The target is a DUF4351 domain-containing protein from Oceanospirillales.

Target sequence: MLAENLQNWAQKERNEGRLEGRNEGRNEGQSLALQKLIQLKFGELPEWAQQQIAQADSEQIDHWISTLLEADTLDTLFRKN

Starting nanobody binder, numbered sequentially along its chain: QVQLQESGGGLVQAGGSLRLSCVASGRTVSDLFTVWFRQAPGKERKFVAAILDGYTIYAESVKGRFTISRDNAKNTVHLQMNSLKPEDTAVYYCHSVDEETREWYWGKGTQVTVSS

The two are predicted to dock like this:
């Protein structure tokens, strides 16, 4: 079940150039959740982070969501810890 | 201040079901993004499920078995856990973030034990 609000948020961010194209494939919901949570925690979602998320499989995305709350910075979140 | 309190954990046999609750105070759950995590003994905390603006997301290991939902009238987020396996044994935590203030809140956890 997909929530319209998260899809609307993603569409608005794409329309305004803050989010690169639609994620396609098996991880769309998890990728959007991670991206939103990063934006909420760190106040930014830079292109390099979006590119790393776009290349990751579902296990990696679940891991980043799992460790997000303990990460001090975006750099430490994407580092192997 | 926002406070979260988990409940509904316990001991259950494999194949059984439990329903966890995360009750918020100080803020309306409809204004919060809520994420369930779990942590097994000696393991790192793992993502389980999230509800973000009504959008529901699940870790691959629980898809089809767990359902996250929100009850705005009771200011509560639920995690319905069906077809439980011993591998689901963990302390389950709810964490929430207020989209407007960007403050993050967490509960103290509730133990789920699934016996074989």
């Amino acid at each position: 079940m997909l929530a319209e609000n998260l899809q609307n948020w993603a569409q608005k961010e794409r329309n305004e150039g803050r989010l690169e194209g639609r994620n396609e494939g098996r991880n769309e919901g998890q990728s959007l959740a991670l991206q939103k949570l990063i934006q909420l925690k760190f106040g930014e979602l830079p292109e390099w982070a979006q590119q790393q998320i776009a290349q990751a499989d579902s296990e990696q995305i679940d891991h980043w969501i799992s460790t997000l709350l303990e990460a001090d910075t975006l750099d430490t979140l994407f580092r192997k810890n | 201040q926002v406070q979260l309190q988990e409940s509904g954990g316990g001991l259950v046999q494999a194949g059984g079901s439990l329903r966890l609750s995360c009750v918020a105070s100080g803020r309306t759950v409809s204004d919060l993004f809520t994420v369930w995590f779990r942590q097994a003994p000696g393991k790192e905390r793992k993502f389980v499920a999230a509800i973000l603006d009504g959008y529901t997301i699940y870790a691959e290991s629980v898809k089809g078995r767990f359902t996250i939902s929100r009850d705005n009238a009771k200011n509560t987020v639920h995690l319905q856990m069906n077809s439980l396996k011993p591998e689901d044994t963990a302390v389950y935590y709810c964490h929430s973030v207020d989209e407007e203030t960007r403050e993050w809140y967490w509960g103290k956890g509730t133990q789920v034990t699934v016996s074989s």

All structures and outcomes here are computed predictions, not measurements.

Problem: Would you expect V35I/V97Y to destabilise the binder–target complex?

Solution: Yes, the complex is likely destabilised. The binder's Val35 (CDR1) and Val97 (CDR3) originally rest against target Leu37 and Leu40, respectively. The mutant has no reliably modelled pose. Larger side chains may crowd these leucines, though either edit could be responsible. Both valines stay.

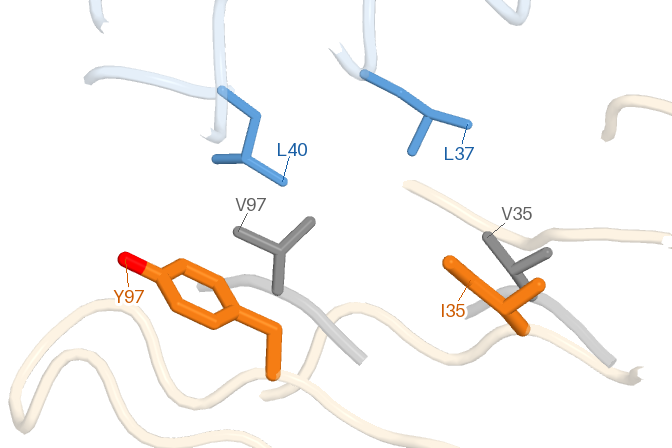
V35I/V97Y near target Leu37 and Leu40, with old side chains gray, new ones orange and target residues blue. In every panel, a dashed line is a polar contact in that particular model; the discussion ignores those that don't recur across predictions.

Problem: Is the L52I mutant better, worse or the same as the best design so far for binding?

Solution: It is predicted to be better, and the edit is kept. In CDR2, Leu52 packs against target Ala33, while Ile52 also reaches Leu37. The neighbouring binder Asp53 gains a salt bridge to target Lys36. Isoleucine branches closer to the backbone, which may suit this hydrophobic stretch of helix.

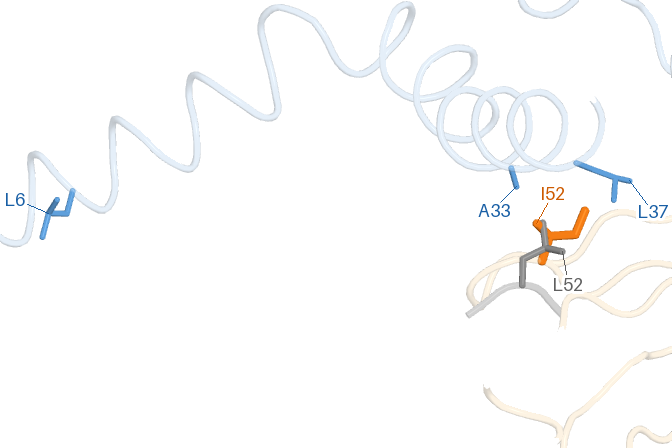
L52I with target Leu6, Ala33 and Leu37.

Problem: Should I expect Y55I/R102G to boost binding?

Solution: No, expect a decline, so neither edit is kept. The binder's Tyr55 (CDR2) lies against target Gly29, whereas Ile55 has no lasting contact. In CDR3, Arg102 and its glycine replacement both only graze the region around target Leu40. Binder Phe47 and Glu99 also lose packing against target Ser66 and Leu40, respectively, which may contribute.

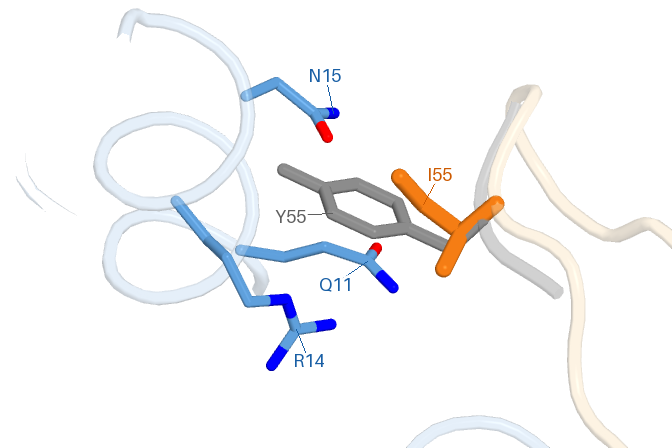
Y55I with target Gln11, Arg14 and Asn15, the old binder overlaid on the new pose.

Problem: Would you expect F33H to destabilise the complex?

Solution: No, the complex is likely stabilised, and His33 carries forward. In CDR1, Phe33 touches target Lys36 and Leu40, while histidine here retains only Lys36. A smaller, more polar ring may sit more comfortably beside the charged lysine, though the contacts alone do not explain the gain.

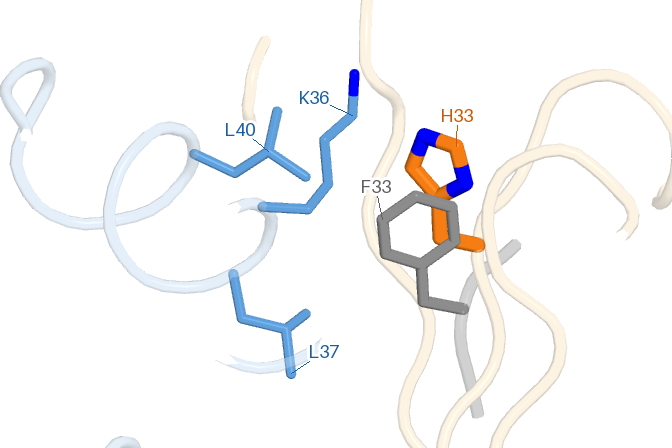
F33H with target Lys36, Leu37 and Leu40.

Problem: How does D53E/H95K compare with the best design so far?

Solution: It is predicted to bind worse and is dropped. The binder's Glu53 (CDR2) preserves aspartate's salt bridge to target Lys36, and Lys95 (CDR3) meets target Leu69 just as histidine does. With the same partners throughout, the cause is unclear, although a charge beside leucine could be costly.

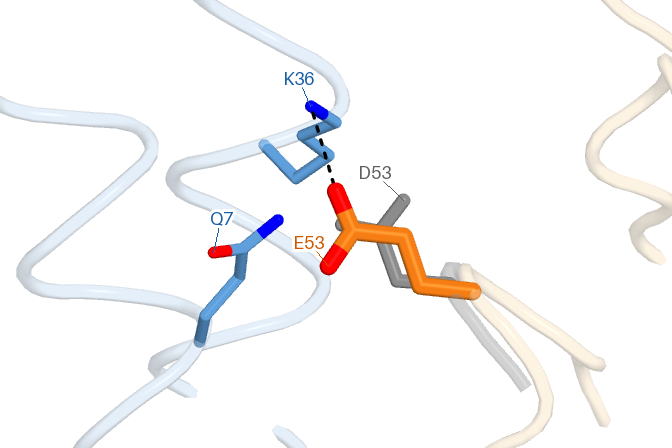
D53E with target Gln7 and Lys36, the old binder overlaid on the new pose.

Problem: Should I expect E99Y to boost binding?

Solution: No, expect a large decline. The binder's Glu99 (CDR3) forms a salt bridge with target Lys36. Tyrosine only brushes target Leu2 and Leu40, and the binder shifts position. The lost charge pair probably helps anchor the loop, so Glu99 stays.

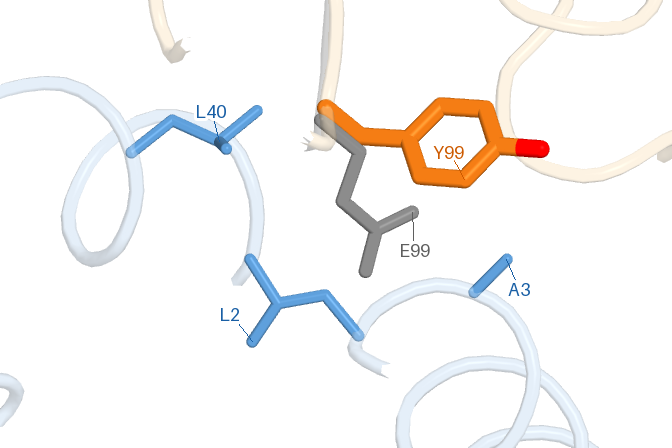
E99Y with target Leu2, Ala3 and Leu40, the old binder overlaid on the new pose.

Problem: Would you expect Y55F to destabilise the complex?

Solution: No, stability likely stays about the same. In the best design so far, the binder's Tyr55 no longer makes steady contact with the target, and neither does Phe55. Its hydroxyl therefore seems to contribute little. Tyrosine is retained.

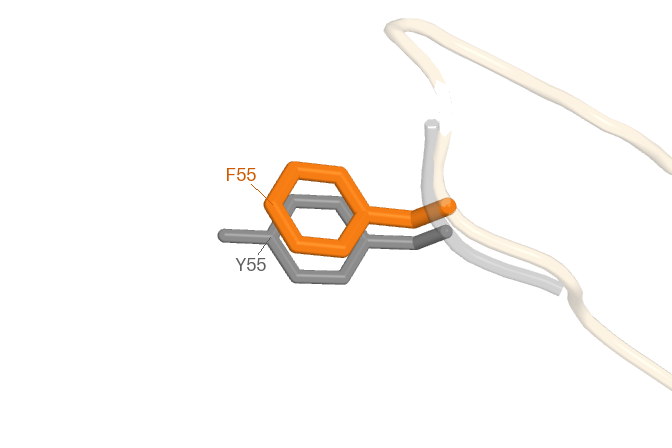
Y55F, with no target residue near enough to draw.

Problem: Does E99K bind better, worse or the same as the best design so far?

Solution: Worse, by prediction, so it is set aside. Reversing the binder's charge removes the salt bridge to target Lys36, leaving Lys99 in slight contact with target Leu40. Lysine is long and polar like glutamate, which suggests that the negative charge is what counts.

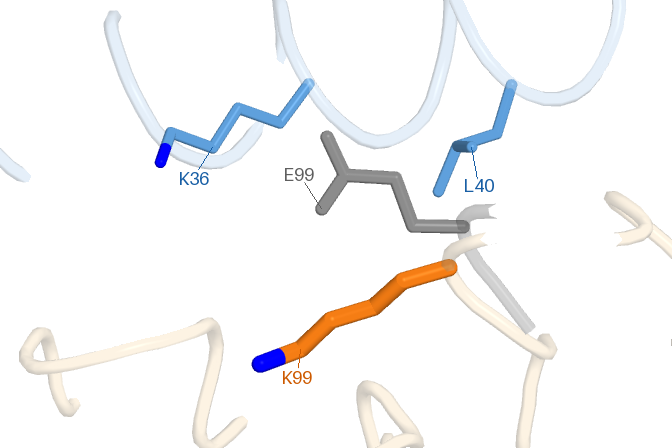
E99K with target Lys36 and Leu40.

Problem: Should I expect I52F/E99W to boost binding?

Solution: No, expect a steep decline, and both edits are discarded. The binder's Ile52 now contacts target Ala33, Lys36 and Leu37, and phenylalanine trades Ala33 for Leu40. Trp99 gives up the salt bridge and scarcely reaches Leu40. The pose moves, separating binder Val35 from target Leu37 and rearranging framework contacts. Since an aromatic at binder position 99 already fares badly alone, Phe52 need not be the cause.

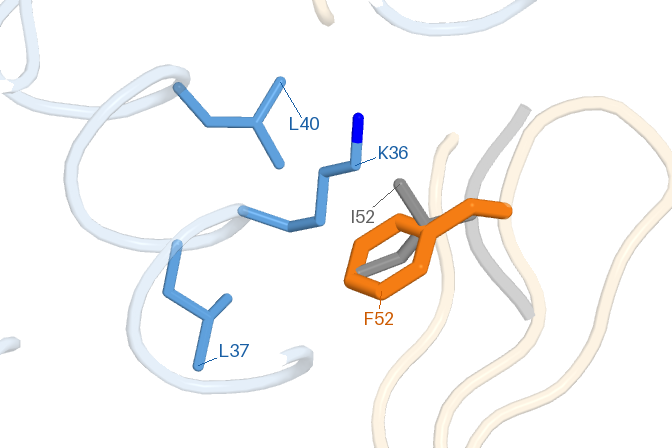
I52F with target Lys36, Leu37 and Leu40, the old binder overlaid on the new pose.

Problem: Would you expect E99T to destabilise the complex?

Solution: Yes, it is likely destabilised, so Glu99 remains. Threonine cannot form the salt bridge to target Lys36 and only skims Leu40. Binder Tyr55 gains contact with target Leu32, but binder Lys63 approaches the like-charged target Arg26. Even a small replacement is unfavourable, again pointing to the missing acid.

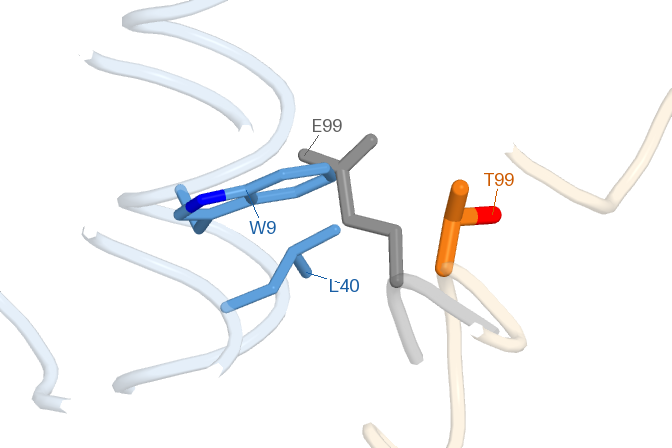
E99T with target Trp9 and Leu40, the old binder overlaid on the new pose.

Problem: How does H33S/I57V compare with the best design so far?

Solution: Predicted binding is about the same, and the pair is not adopted. The binder's Ser33 loses histidine's packing against target Lys36 and just grazes Leu40. In CDR2, Val57 keeps isoleucine's contacts with target Gln30 and Ala33 and adds Gly29, while binder Lys63 gains a hydrogen bond to Gln30. The loss and gains may cancel.

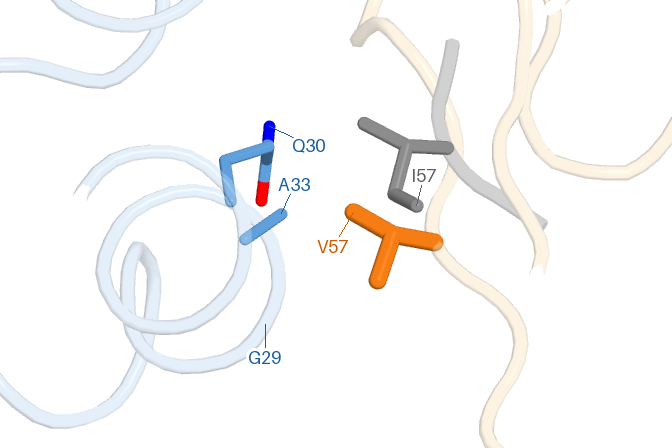
I57V with target Gly29, Gln30 and Ala33.

Problem: Should I expect D31A/I57V to boost binding?

Solution: Yes, a boost is likely, and both edits carry forward. Binder position 31 (CDR1) has no steady target contact as aspartate or alanine. Val57 again adds target Gly29, and binder Lys63 again bonds to target Gln30, this time with His33 in place. A shorter side chain may let CDR2 settle closer to the helix, but an indirect contribution from Ala31 remains possible.

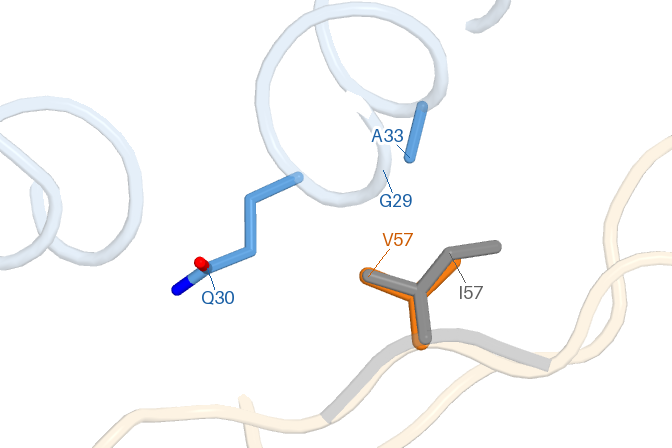
I57V beside target Gly29, Gln30 and Ala33.

Problem: Would you expect A59G to destabilise the complex?

Solution: No, stability likely changes little, and Ala59 stays. This CDR2 residue lightly touches target Gln30 and Asp62, while glycine brushes only Asp62. The hydrogen bond from binder Lys63 to target Gln30 disappears, suggesting that it is not essential.

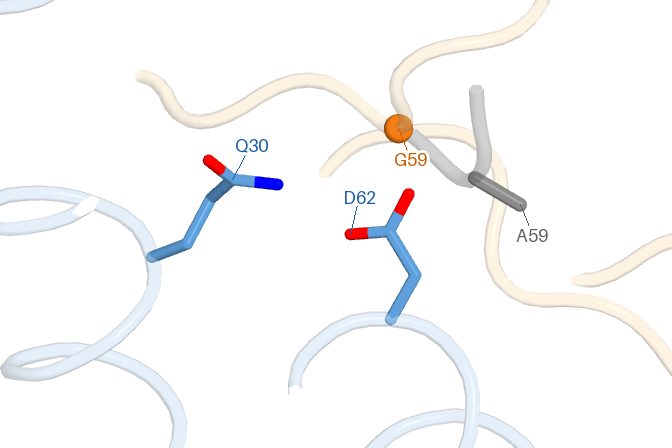
A59G with target Gln30 and Asp62.

Problem: Does V35A/Y58K bind better, worse or the same as the best design so far?

Solution: It is predicted to bind worse, and neither edit is kept. The binder's Ala35 loses valine's contact with target Leu37, and Lys58 (CDR2) lacks tyrosine's backbone hydrogen bond to target Gln30. Binder Trp104 also leaves Leu37, and binder His95 leaves target Leu69. New contacts around target Leu68 and Leu69 apparently do not compensate. Leaving Leu37 less covered is one plausible cause.

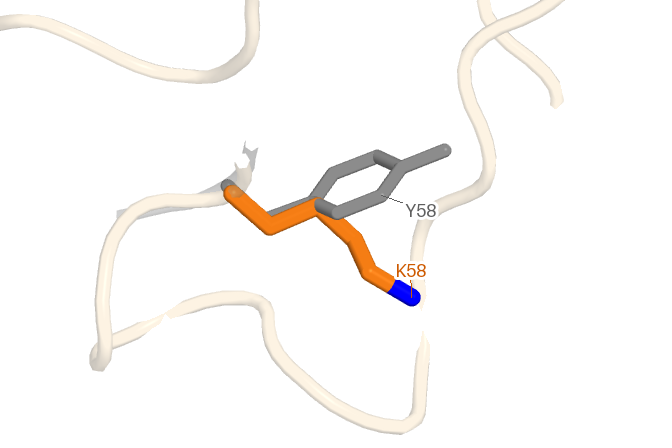
Y58K, with no target residue near enough to draw.

Problem: Should I expect V57F/R102P to boost binding?

Solution: No, expect a large decline, so both edits are dropped. The binder's Phe57 exchanges valine's contact with target Gln30 for Leu32. Arg102 by now packs against target Leu40, which proline hardly reaches. Binder Glu60 loses a hydrogen bond to target Ser58, and binder Trp104 loses contact with target Lys41. The ring may be too bulky, proline may distort CDR3, or both.

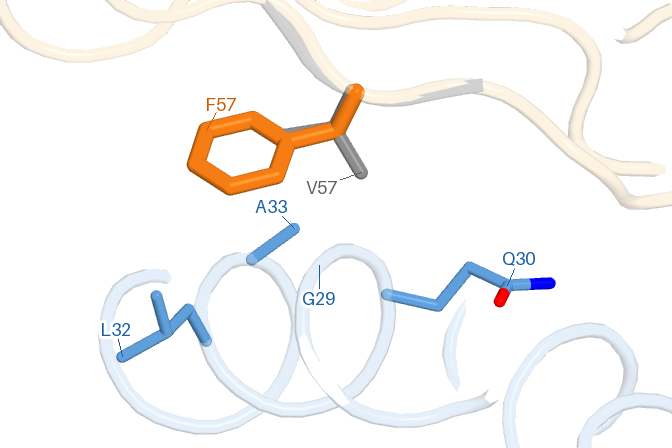
V57F with target Gly29, Gln30, Leu32 and Ala33, the old binder overlaid on the new pose.

Problem: Would you expect T56P/R102K to destabilise the complex?

Solution: No, the complex is likely stabilised, and both edits are kept. Binder position 56 (CDR2) makes no lasting target contact before or after, and Lys102 leans on target Leu40 as arginine does. The contacts leave the gain unexplained. Proline might stiffen CDR2 favourably, but neither edit is tested alone.

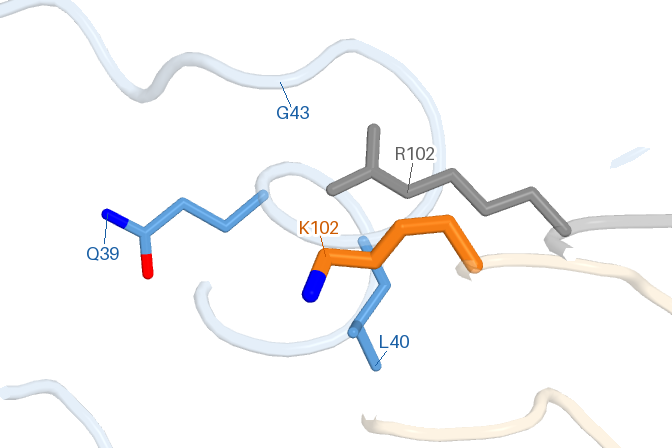
R102K with target Gln39, Leu40 and Gly43.

The best design overall carries D31A/F33H/L52I/T56P/I57V/R102K. It has a confidently modelled interface and is predicted to bind far better than the starting nanobody.

Final sequence: QVQLQESGGGLVQAGGSLRLSCVASGRTVSALHTVWFRQAPGKERKFVAAIIDGYPVYAESVKGRFTISRDNAKNTVHLQMNSLKPEDTAVYYCHSVDEETKEWYWGKGTQVTVSS

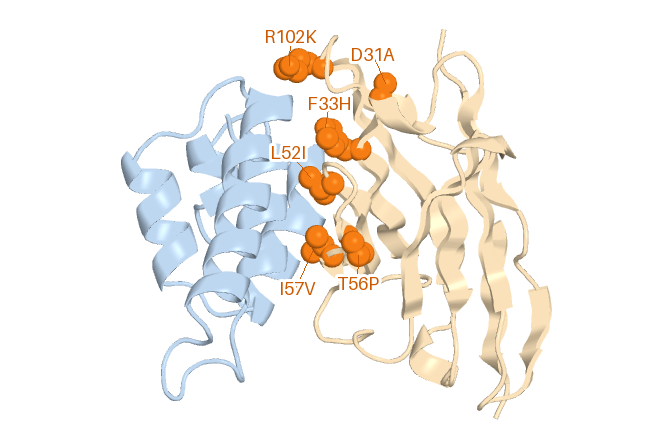
The final complex, with the target pale blue, the binder pale orange and side chains that differ from the start as orange spheres.

The predictions favour a binder that covers the target's helical leucines and pairs acids with its Lys36. The clearest preference is for binder Glu99, since every replacement tried loses that salt bridge and lowers predicted binding. Binder Asp53 supplies a second acid, and His33 is preferred to phenylalanine beside the same lysine.

Compact, branched hydrophobic side chains suit the neighbouring surface: binder Val35 and Ile52 against target Leu37, Val97 against Leu40, and Val57 against Gly29, Gln30 and Ala33. Binder rings cover the rest, with Phe37 and Phe47 on target Ile65 and Ser66, and Phe37, His95 and Trp104 on Leu69. At the edges, binder Lys102 lies along target Leu40, binder Arg45 pairs with target Glu70, and binder Tyr58, Glu60 and Lys63 hydrogen-bond to target Gln30. Several of these positions are never varied, so their roles rest on modelled contacts alone.

Above all, the predictions argue against removing the acid at binder position 99, especially for an aromatic. They also caution against large rings at binder positions 52, 57 and 97, resizing Val35, and glycine or proline at 102, although that evidence comes only from paired edits.